# Side-chain swaps in a nanobody against a PqqD family protein

The target was a PqqD family protein from Siccirubricoccus, or possibly one domain of it: MSCPTGHYSQMPGLRLRPVRELGVCVVFAPAEARLFRLNAQSWLALELCRGGTTAAALRKAWREVVTSDDAEERLRVALDLLLANRLLHHEPAPAEAPMTAAS

The binder started as this nanobody: QVQLVESGGGSVQAGGSLRLSCAASGYTYPIQFMAWFRQAPGKGDERVAVITTTVGMTNYADSVKGRFTISQDNAKNTVYLQMNSLKPEDTALYYCASRGAGRRADGKYNWGQGTQVTVSS

Computed backbone of the complex, before any changes:
């Protein structure tokens, strides 16, 4: 199942300290006054949202390196974790006119 | 403007090794992906390896898995392709590419000029 449409961006003020040799990143979230330790895939998802991105562009970038059959599910899990911990902000796509057969 | 300069190509006998380098310069924003592509005579372009330069995650074409390794030196803005157990079918023009993510993830790579790799029987 694809990640929700719209726009993803990192919460402002995050400080990332990569530990590249271990494939993890320690993230300090000042607004939350908390530290997080991200595995490689969650860290990648966070990095791909640097500067903001559409869901479509994010999925395209993700599939450059995550090519397993469950790549979309892995992205969804990473995004859910990042959103739940307020490391990302998601601006949903506006409710648009439905896709119509008459178009 | 991003410029990419490849080096390390040449001729080698089958079973041999080569190491390609791609030095990147001129970017004012984070590059998220660096990749190696190749174009063999009569074939289209094939992406042989990609690395996420910040995280270091990689992916390889099936044709090169286990033989080629992409790596990076972030201090020098350089990526490498270590090519082992080379086969004649690896003969191609190898070129590197880079692109950003986020707002710069419009799907466009910046391309180098390429370096020739020739593998003889």

The site centred on helices carrying the target's nonpolar L44, L48, A61 and V65, alongside acidic E47 and E64. The nanobody initially met it mostly through CDR2, one of its three binding loops. Positions are numbered sequentially along each chain, without an antibody scheme. All structures and binding effects were computed, and none was tested experimentally.

## Trial 1: T to Q at position 58, N to F at position 59

In CDR2, T58 grazed target V65, while the binder's N59 rested against it and hydrogen-bonded to target T67. Swapping them for glutamine and phenylalanine greatly reduced predicted binding. No reliable pose emerged and neither swap could be blamed individually. The starting design remained the current lead.

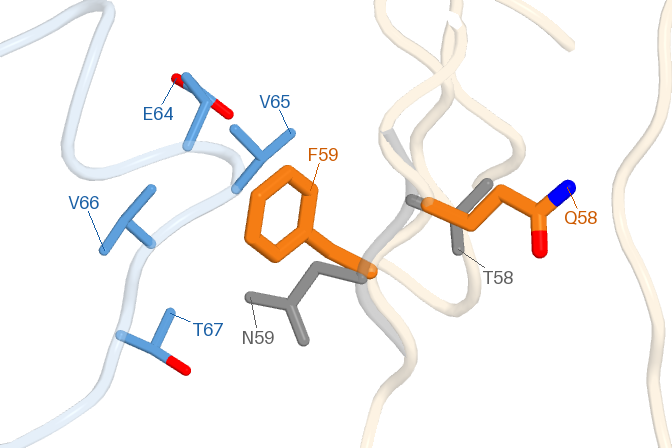
The swaps to Q58 and F59 are overlaid on the earlier pose near target E64, V65, V66 and T67, with old side chains gray, new ones orange and target residues blue. Here and below, any dashes link polar atoms that lie close in one sampled model; only those that persist from model to model count as bonds in the text.

## Trial 2: F to L at position 33

F33 in CDR1 lay against target L48, A61 and E64. With leucine there, predicted binding was essentially unchanged, and the swap was not kept. Leucine only brushed target A61, E64 and V65, suggesting that the ring's fuller packing was dispensable here.

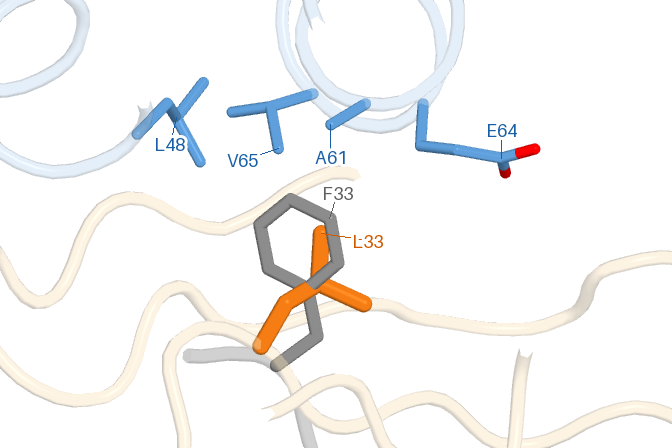
F to L at position 33 is shown with target L48, A61, E64 and V65.

## Trial 3: R to Y at position 104

R104 in CDR3 had no lasting target contact. Tyrosine improved predicted binding, and this variant became the current lead. The new ring also lacked a steady partner, but the binder's neighbouring R103 now met target G51, so the benefit may have come through loop shape.

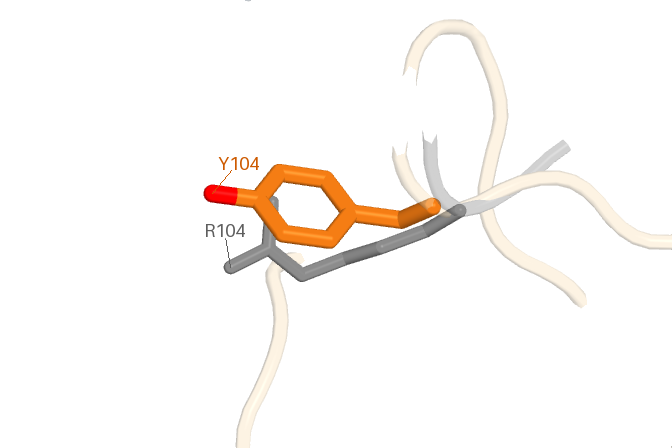
R to Y at position 104 is shown with no target residue close enough to draw.

## Trial 4: Q to F at position 32

Q32 in CDR1 lightly touched target E47 and L48. The swap to phenylalanine was expected to hurt and was dropped. The ring made no consistent contact, perhaps because it suited this partly charged edge less than a flexible, polar glutamine did.

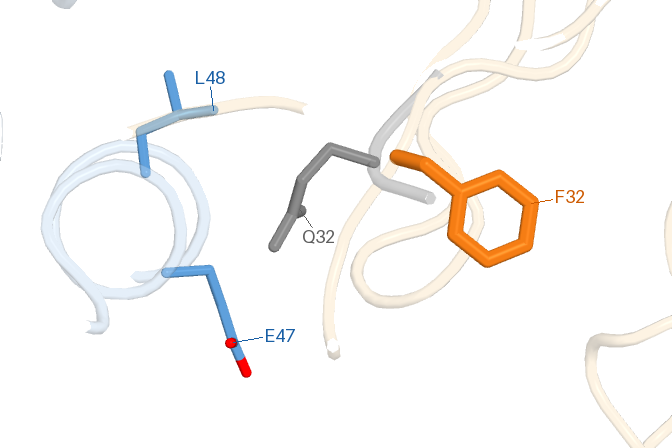
Q to F at position 32 appears with target E47 and L48.

## Trial 5: N to D at position 59

The binder's N59 hydrogen-bonded to target T67. With aspartate, predicted binding fell sharply, and asparagine stayed. There was no dependable pose to inspect, although repulsion between the added negative charge and nearby target E64 was a plausible cause.

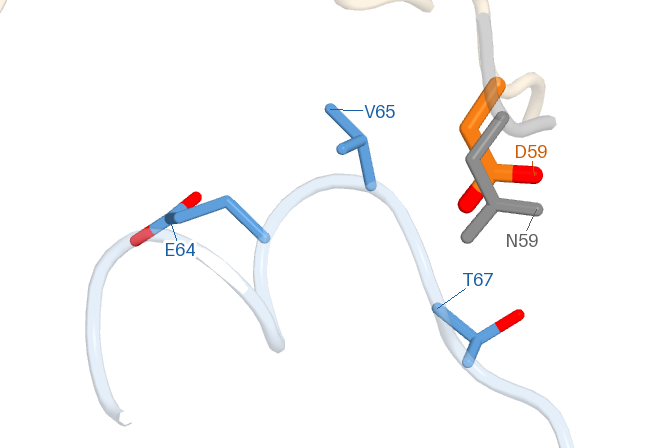
N to D at position 59 is drawn with target E64, V65 and T67.

## Trial 6: Y to M at position 109

Y109 in CDR3 hydrogen-bonded to target E64. The modelled interface deteriorated badly with methionine, which was discarded. It found no steady contact, and the binder's R99 lost its salt bridge to target E64, while binder R103 let go of target G51 and G52. An aromatic ring may have helped hold CDR3 in place.

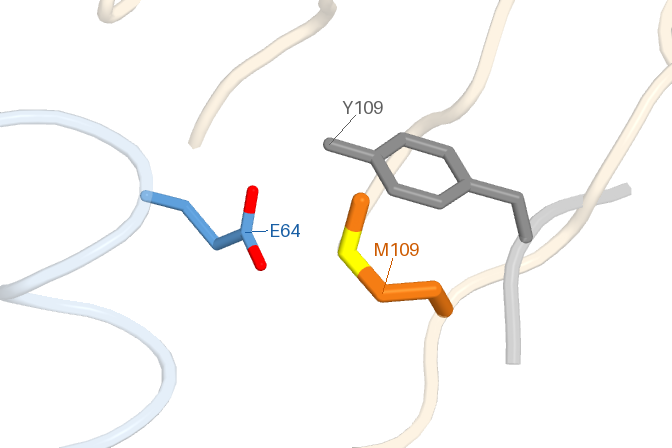
Y to M at position 109 is shown with target E64.

## Trial 7: V to M at position 55

V55 in CDR2 nestled against target W43, L44 and E47. Methionine reduced predicted binding, so valine stayed. The longer chain reached target A40, W43 and L44, but binder T52 and M57 lost packing, as though it had crowded its neighbours.

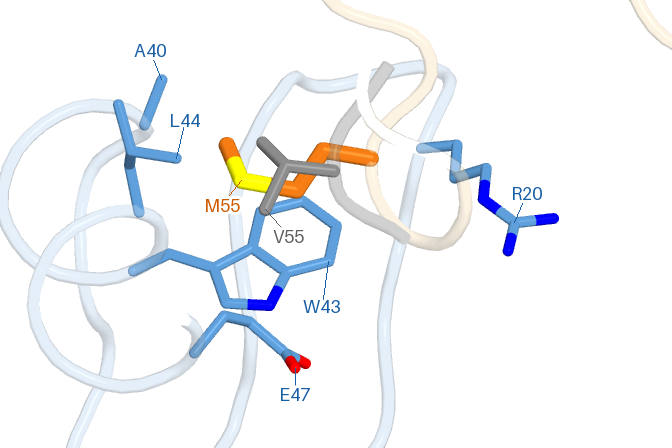
V to M at position 55 appears with target A40, W43, L44 and E47.

## Trial 8: M to N at position 57

M57 in CDR2 covered target A40 and L44. Asparagine was expected to hurt severely and was rejected. It packed only against target V65, probably being too short and polar to cover the original hydrophobic patch.

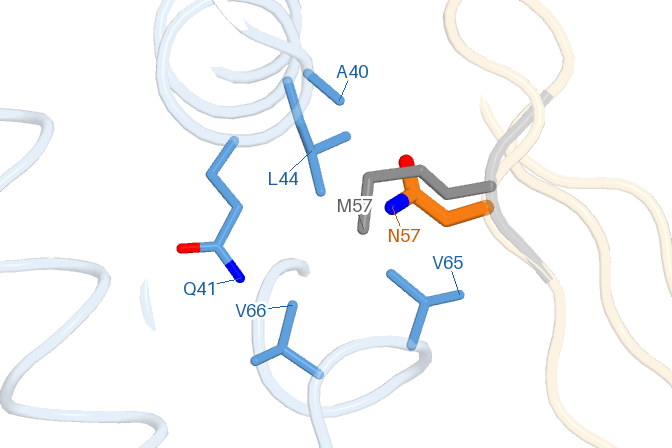
M to N at position 57 is drawn with target A40, Q41, L44 and V65.

## Trial 9: Q to W at position 32, G to R at position 102, Y to N at position 109

Binder Q32 skimmed target E47 and L48, binder G102 skimmed target L48, G52 and T53, and binder Y109 hydrogen-bonded to target E64. Introducing tryptophan, arginine and asparagine, respectively, greatly reduced predicted binding. The current lead stood, and without a trustworthy pose the cause remained unresolved.

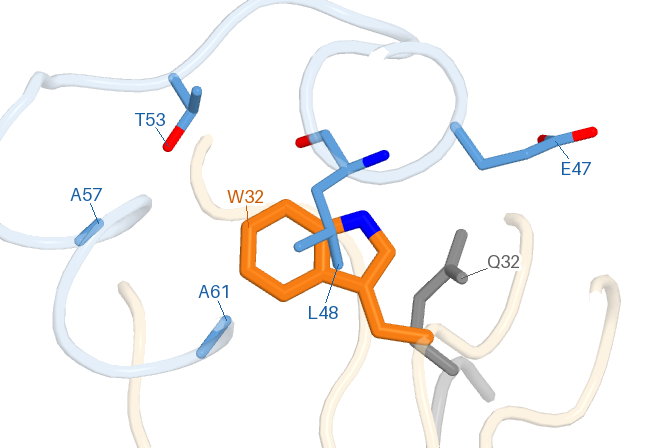
Q to W at position 32 is shown with target E47, L48, T53, A57 and A61.

## Trial 10: F to L at position 33, G to R at position 102, Y to F at position 109

Binder F33 contacted target L48, A61 and E64, binder G102 grazed target L48, G52 and T53, and binder Y109 hydrogen-bonded to target E64. With leucine, arginine and phenylalanine in their places, the modelled interface deteriorated steeply, and none was kept.

Leucine touched target A61, arginine brushed target G51 and G52, and phenylalanine lay against target K60 and E64. Target E64 lost both the tyrosine hydrogen bond and its salt bridge with binder R99. Since leucine alone had been neutral, the other swaps or the combination were likelier causes.

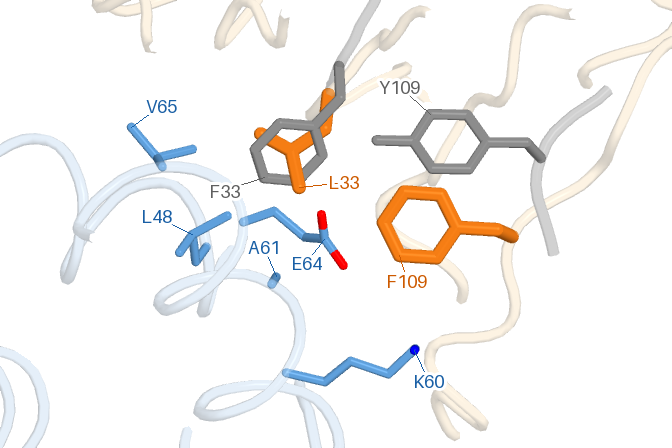
The swaps to L33 and F109 appear with target L48, K60, A61, E64 and V65.

## Trial 11: G to P at position 102

G102 in CDR3 made only glancing contact with target L48, G52 and T53. Predicted binding improved with proline, which joined the current lead. Its ring settled against target L48, A57 and A61, and binder A101 also reached target L48. Added nonpolar contact and a stiffer loop probably outweighed a lost backbone hydrogen bond between binder R103 and target G52.

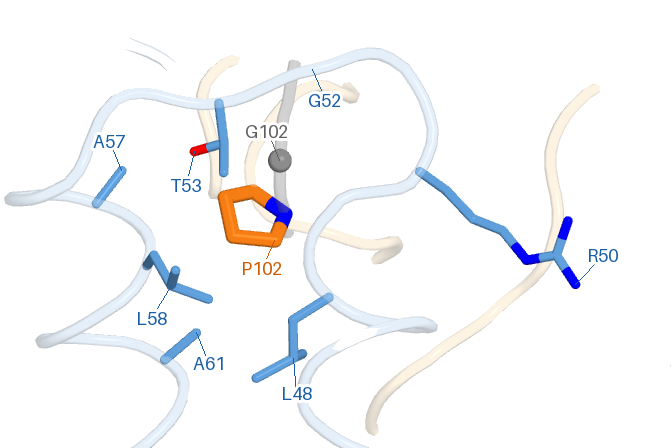
G to P at position 102 is drawn with target L48, G52, T53, A57 and A61.

## Trial 12: V to N at position 50, T to N at position 52

In CDR2, V50 and T52 both leaned on target V65, and the threonine also met target L44. Asparagines at both positions reduced predicted binding drastically and were dropped.

Binder N50 hydrogen-bonded to the backbone of target E64, and binder N52 kept the old packing. However, the binder's F33 lost target L48 and A61, and framework R47 lost its salt bridge to target E64. The amides may have fitted poorly on this nonpolar surface.

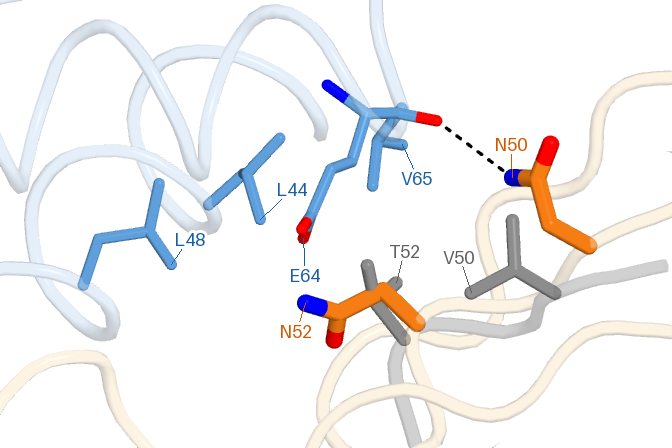
The swaps to N50 and N52 are shown with target L44, L48, E64 and V65.

## Trial 13: T to V at position 54, A to R at position 105, Y to W at position 109

Binder T54 hydrogen-bonded through its backbone to target R20, binder A105 had no stable contact, and binder Y109 hydrogen-bonded to target E64. Together, valine, arginine and tryptophan were expected to help, and all were carried forward.

Valine kept the backbone bond and added packing against target W43 and E47. Arginine found no steady partner, while tryptophan lay against target E64 without the hydrogen bond. Elsewhere, binder Q32 gained a hydrogen bond to target E47. Broader packing may have explained the gain, but no swap was isolated.

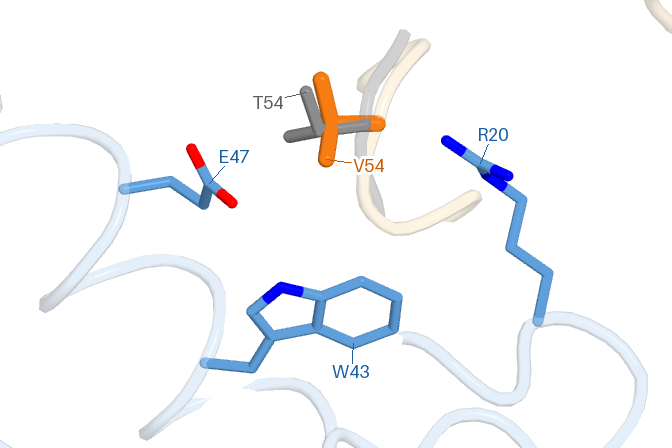
T to V at position 54 appears with target R20, W43 and E47.

## Trial 14: T to S at position 52, T to I at position 58

Binder T52 sat against target L44 and V65, while binder T58 scarcely reached target V65. Serine and isoleucine together improved predicted binding and entered the current lead. Both touched the target only lightly. Binder Q32 traded its bond to target E47 for packing against target L48, but the contacts did not clearly explain the gain.

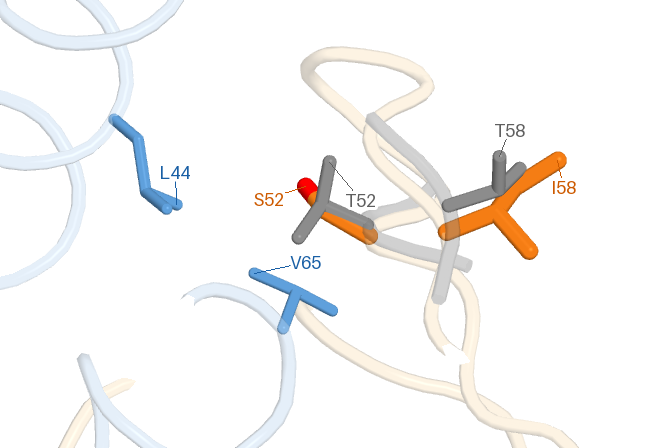
The swaps to S52 and I58 are drawn with target L44 and V65.

## Trial 15: N to Y at position 59

Binder N59 now rested on target V65 and T67, hydrogen-bonding to the latter. Tyrosine left predicted binding about level and was not adopted. It preserved the packing without that bond, while binder W109 gained one to target E64, possibly compensating.

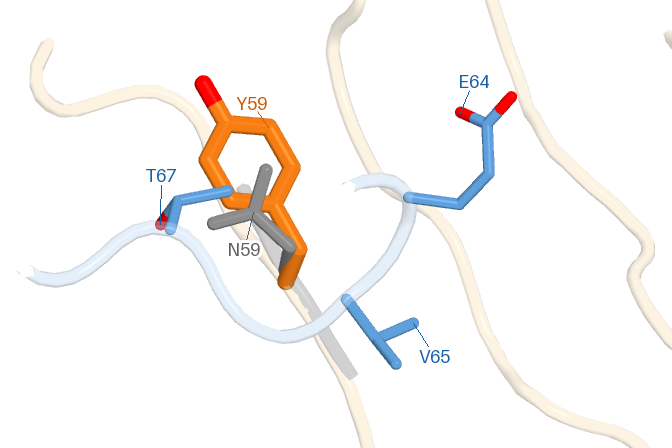
N to Y at position 59 is shown with target E64, V65 and T67.

## Trial 16: V to W at position 55

Binder V55 was tucked against target A40, W43 and L44. A large drop in predicted binding followed the swap to tryptophan, which was rejected. No convincing pose was found, plausibly because the double ring was too bulky.

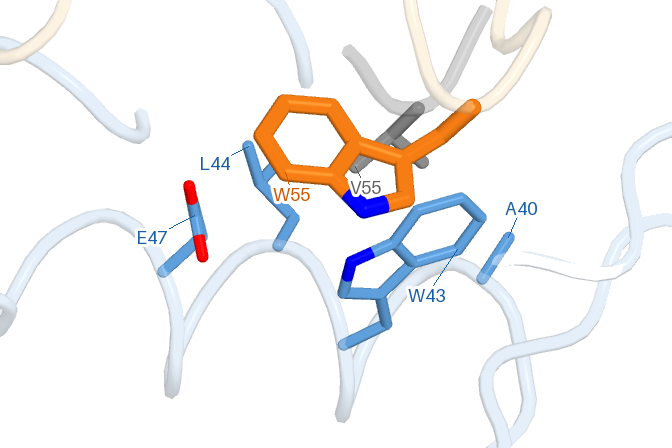
V to W at position 55 appears with target A40, W43, L44 and E47.

## Trial 17: N to M at position 59

Binder N59 still contacted target V65 and hydrogen-bonded to target T67. Methionine made little difference to predicted binding, so the current lead stood. Like tyrosine, it touched both residues, and binder W109 again hydrogen-bonded to target E64. The asparagine's hydrogen bond therefore seemed replaceable.

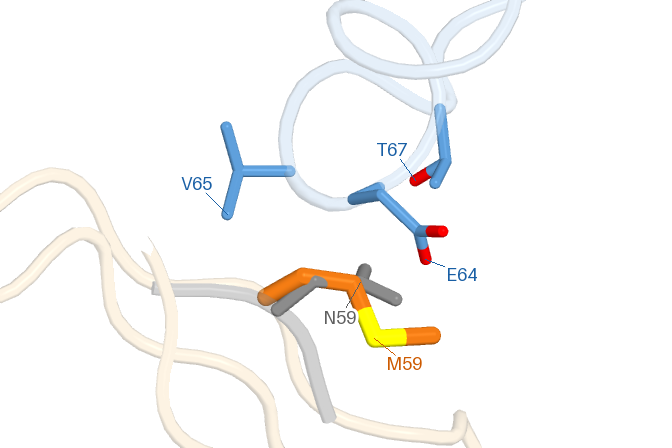
N to M at position 59 is drawn with target E64, V65 and T67.

## Trial 18: V to I at position 55, M to L at position 57

Binder V55 met target A40, W43 and L44, while binder M57 spanned target A40, Q41, L44 and V65. The modelled interface deteriorated with isoleucine and leucine, and the pair was dropped. Isoleucine added target E47, whereas leucine lost target Q41. Both remained hydrophobic, suggesting that shape mattered at one or both positions.

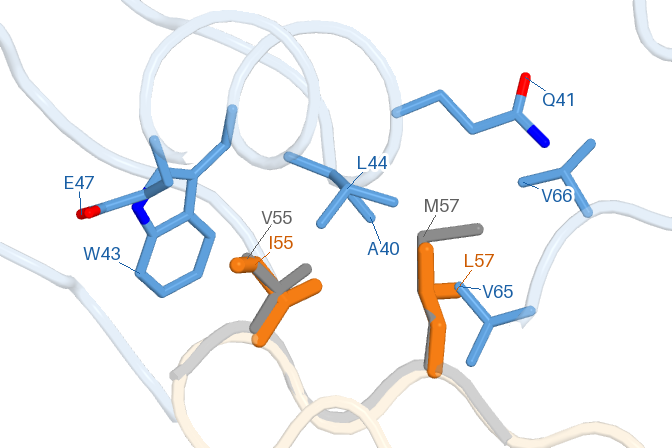
The swaps to I55 and L57 are shown with target A40, Q41, W43, L44, E47 and V65.

## Trial 19: R to F at position 99

R99 in CDR3 touched target A61 and formed a salt bridge with target E64. Phenylalanine was expected to hurt and was not kept. Its ring met target K60, A61 and E64, but apparently could not make up for the charge pair. Binder V50 and V54 also lost packing.

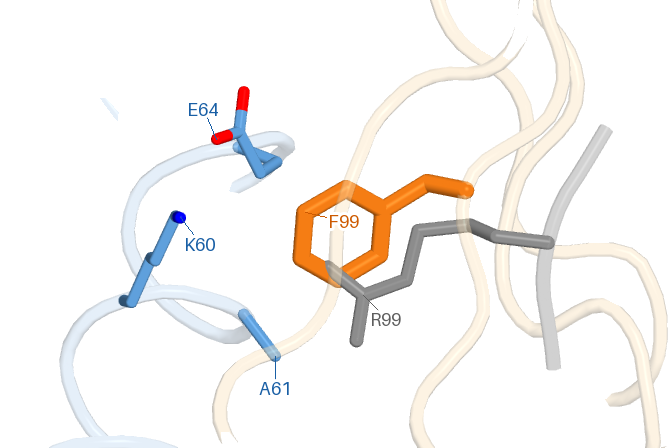
R to F at position 99 appears with target K60, A61 and E64.

## The final design

The best design came from trial 14, with predicted binding greatly improved over the start: QVQLVESGGGSVQAGGSLRLSCAASGYTYPIQFMAWFRQAPGKGDERVAVISTVVGMINYADSVKGRFTISQDNAKNTVYLQMNSLKPEDTALYYCASRGAPRYRDGKWNWGQGTQVTVSS

It carried the new residues S52, V54, I58, P102, Y104, R105 and W109, and its interface was modelled with confidence.

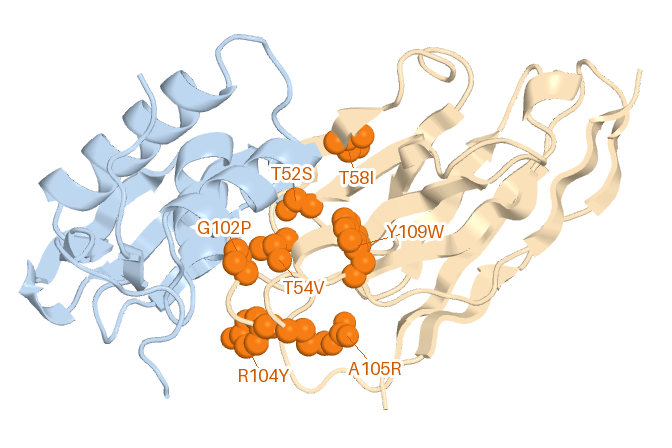
The final complex is shown with the target pale blue, the binder pale orange and the changed side chains as orange spheres.

## What this target wants from a binder

The predictions favored closely fitted nonpolar side chains over the helices. Binder V54, V55 and M57 covered the patch around target W43 and L44, binder V50 met target V65, and binder F33 and P102 covered target L48 and A61. Leucine was tolerated at position 33, while proline at 102 helped on its own.

Around target E64, the favored arrangement combined salt bridges from binder R47 and R99 with tyrosine or tryptophan at 109. Binder position 59 accepted uncharged asparagine, tyrosine or methionine. The binder's Y104 and its pairing of S52 with I58 were also favored, despite little direct contact.

On the binder, the predictions argued against anything larger than valine at 55, a short polar residue at 57, paired asparagines at 50 and 52, a negative charge at 59, phenylalanine at 32 or 99, and methionine at 109.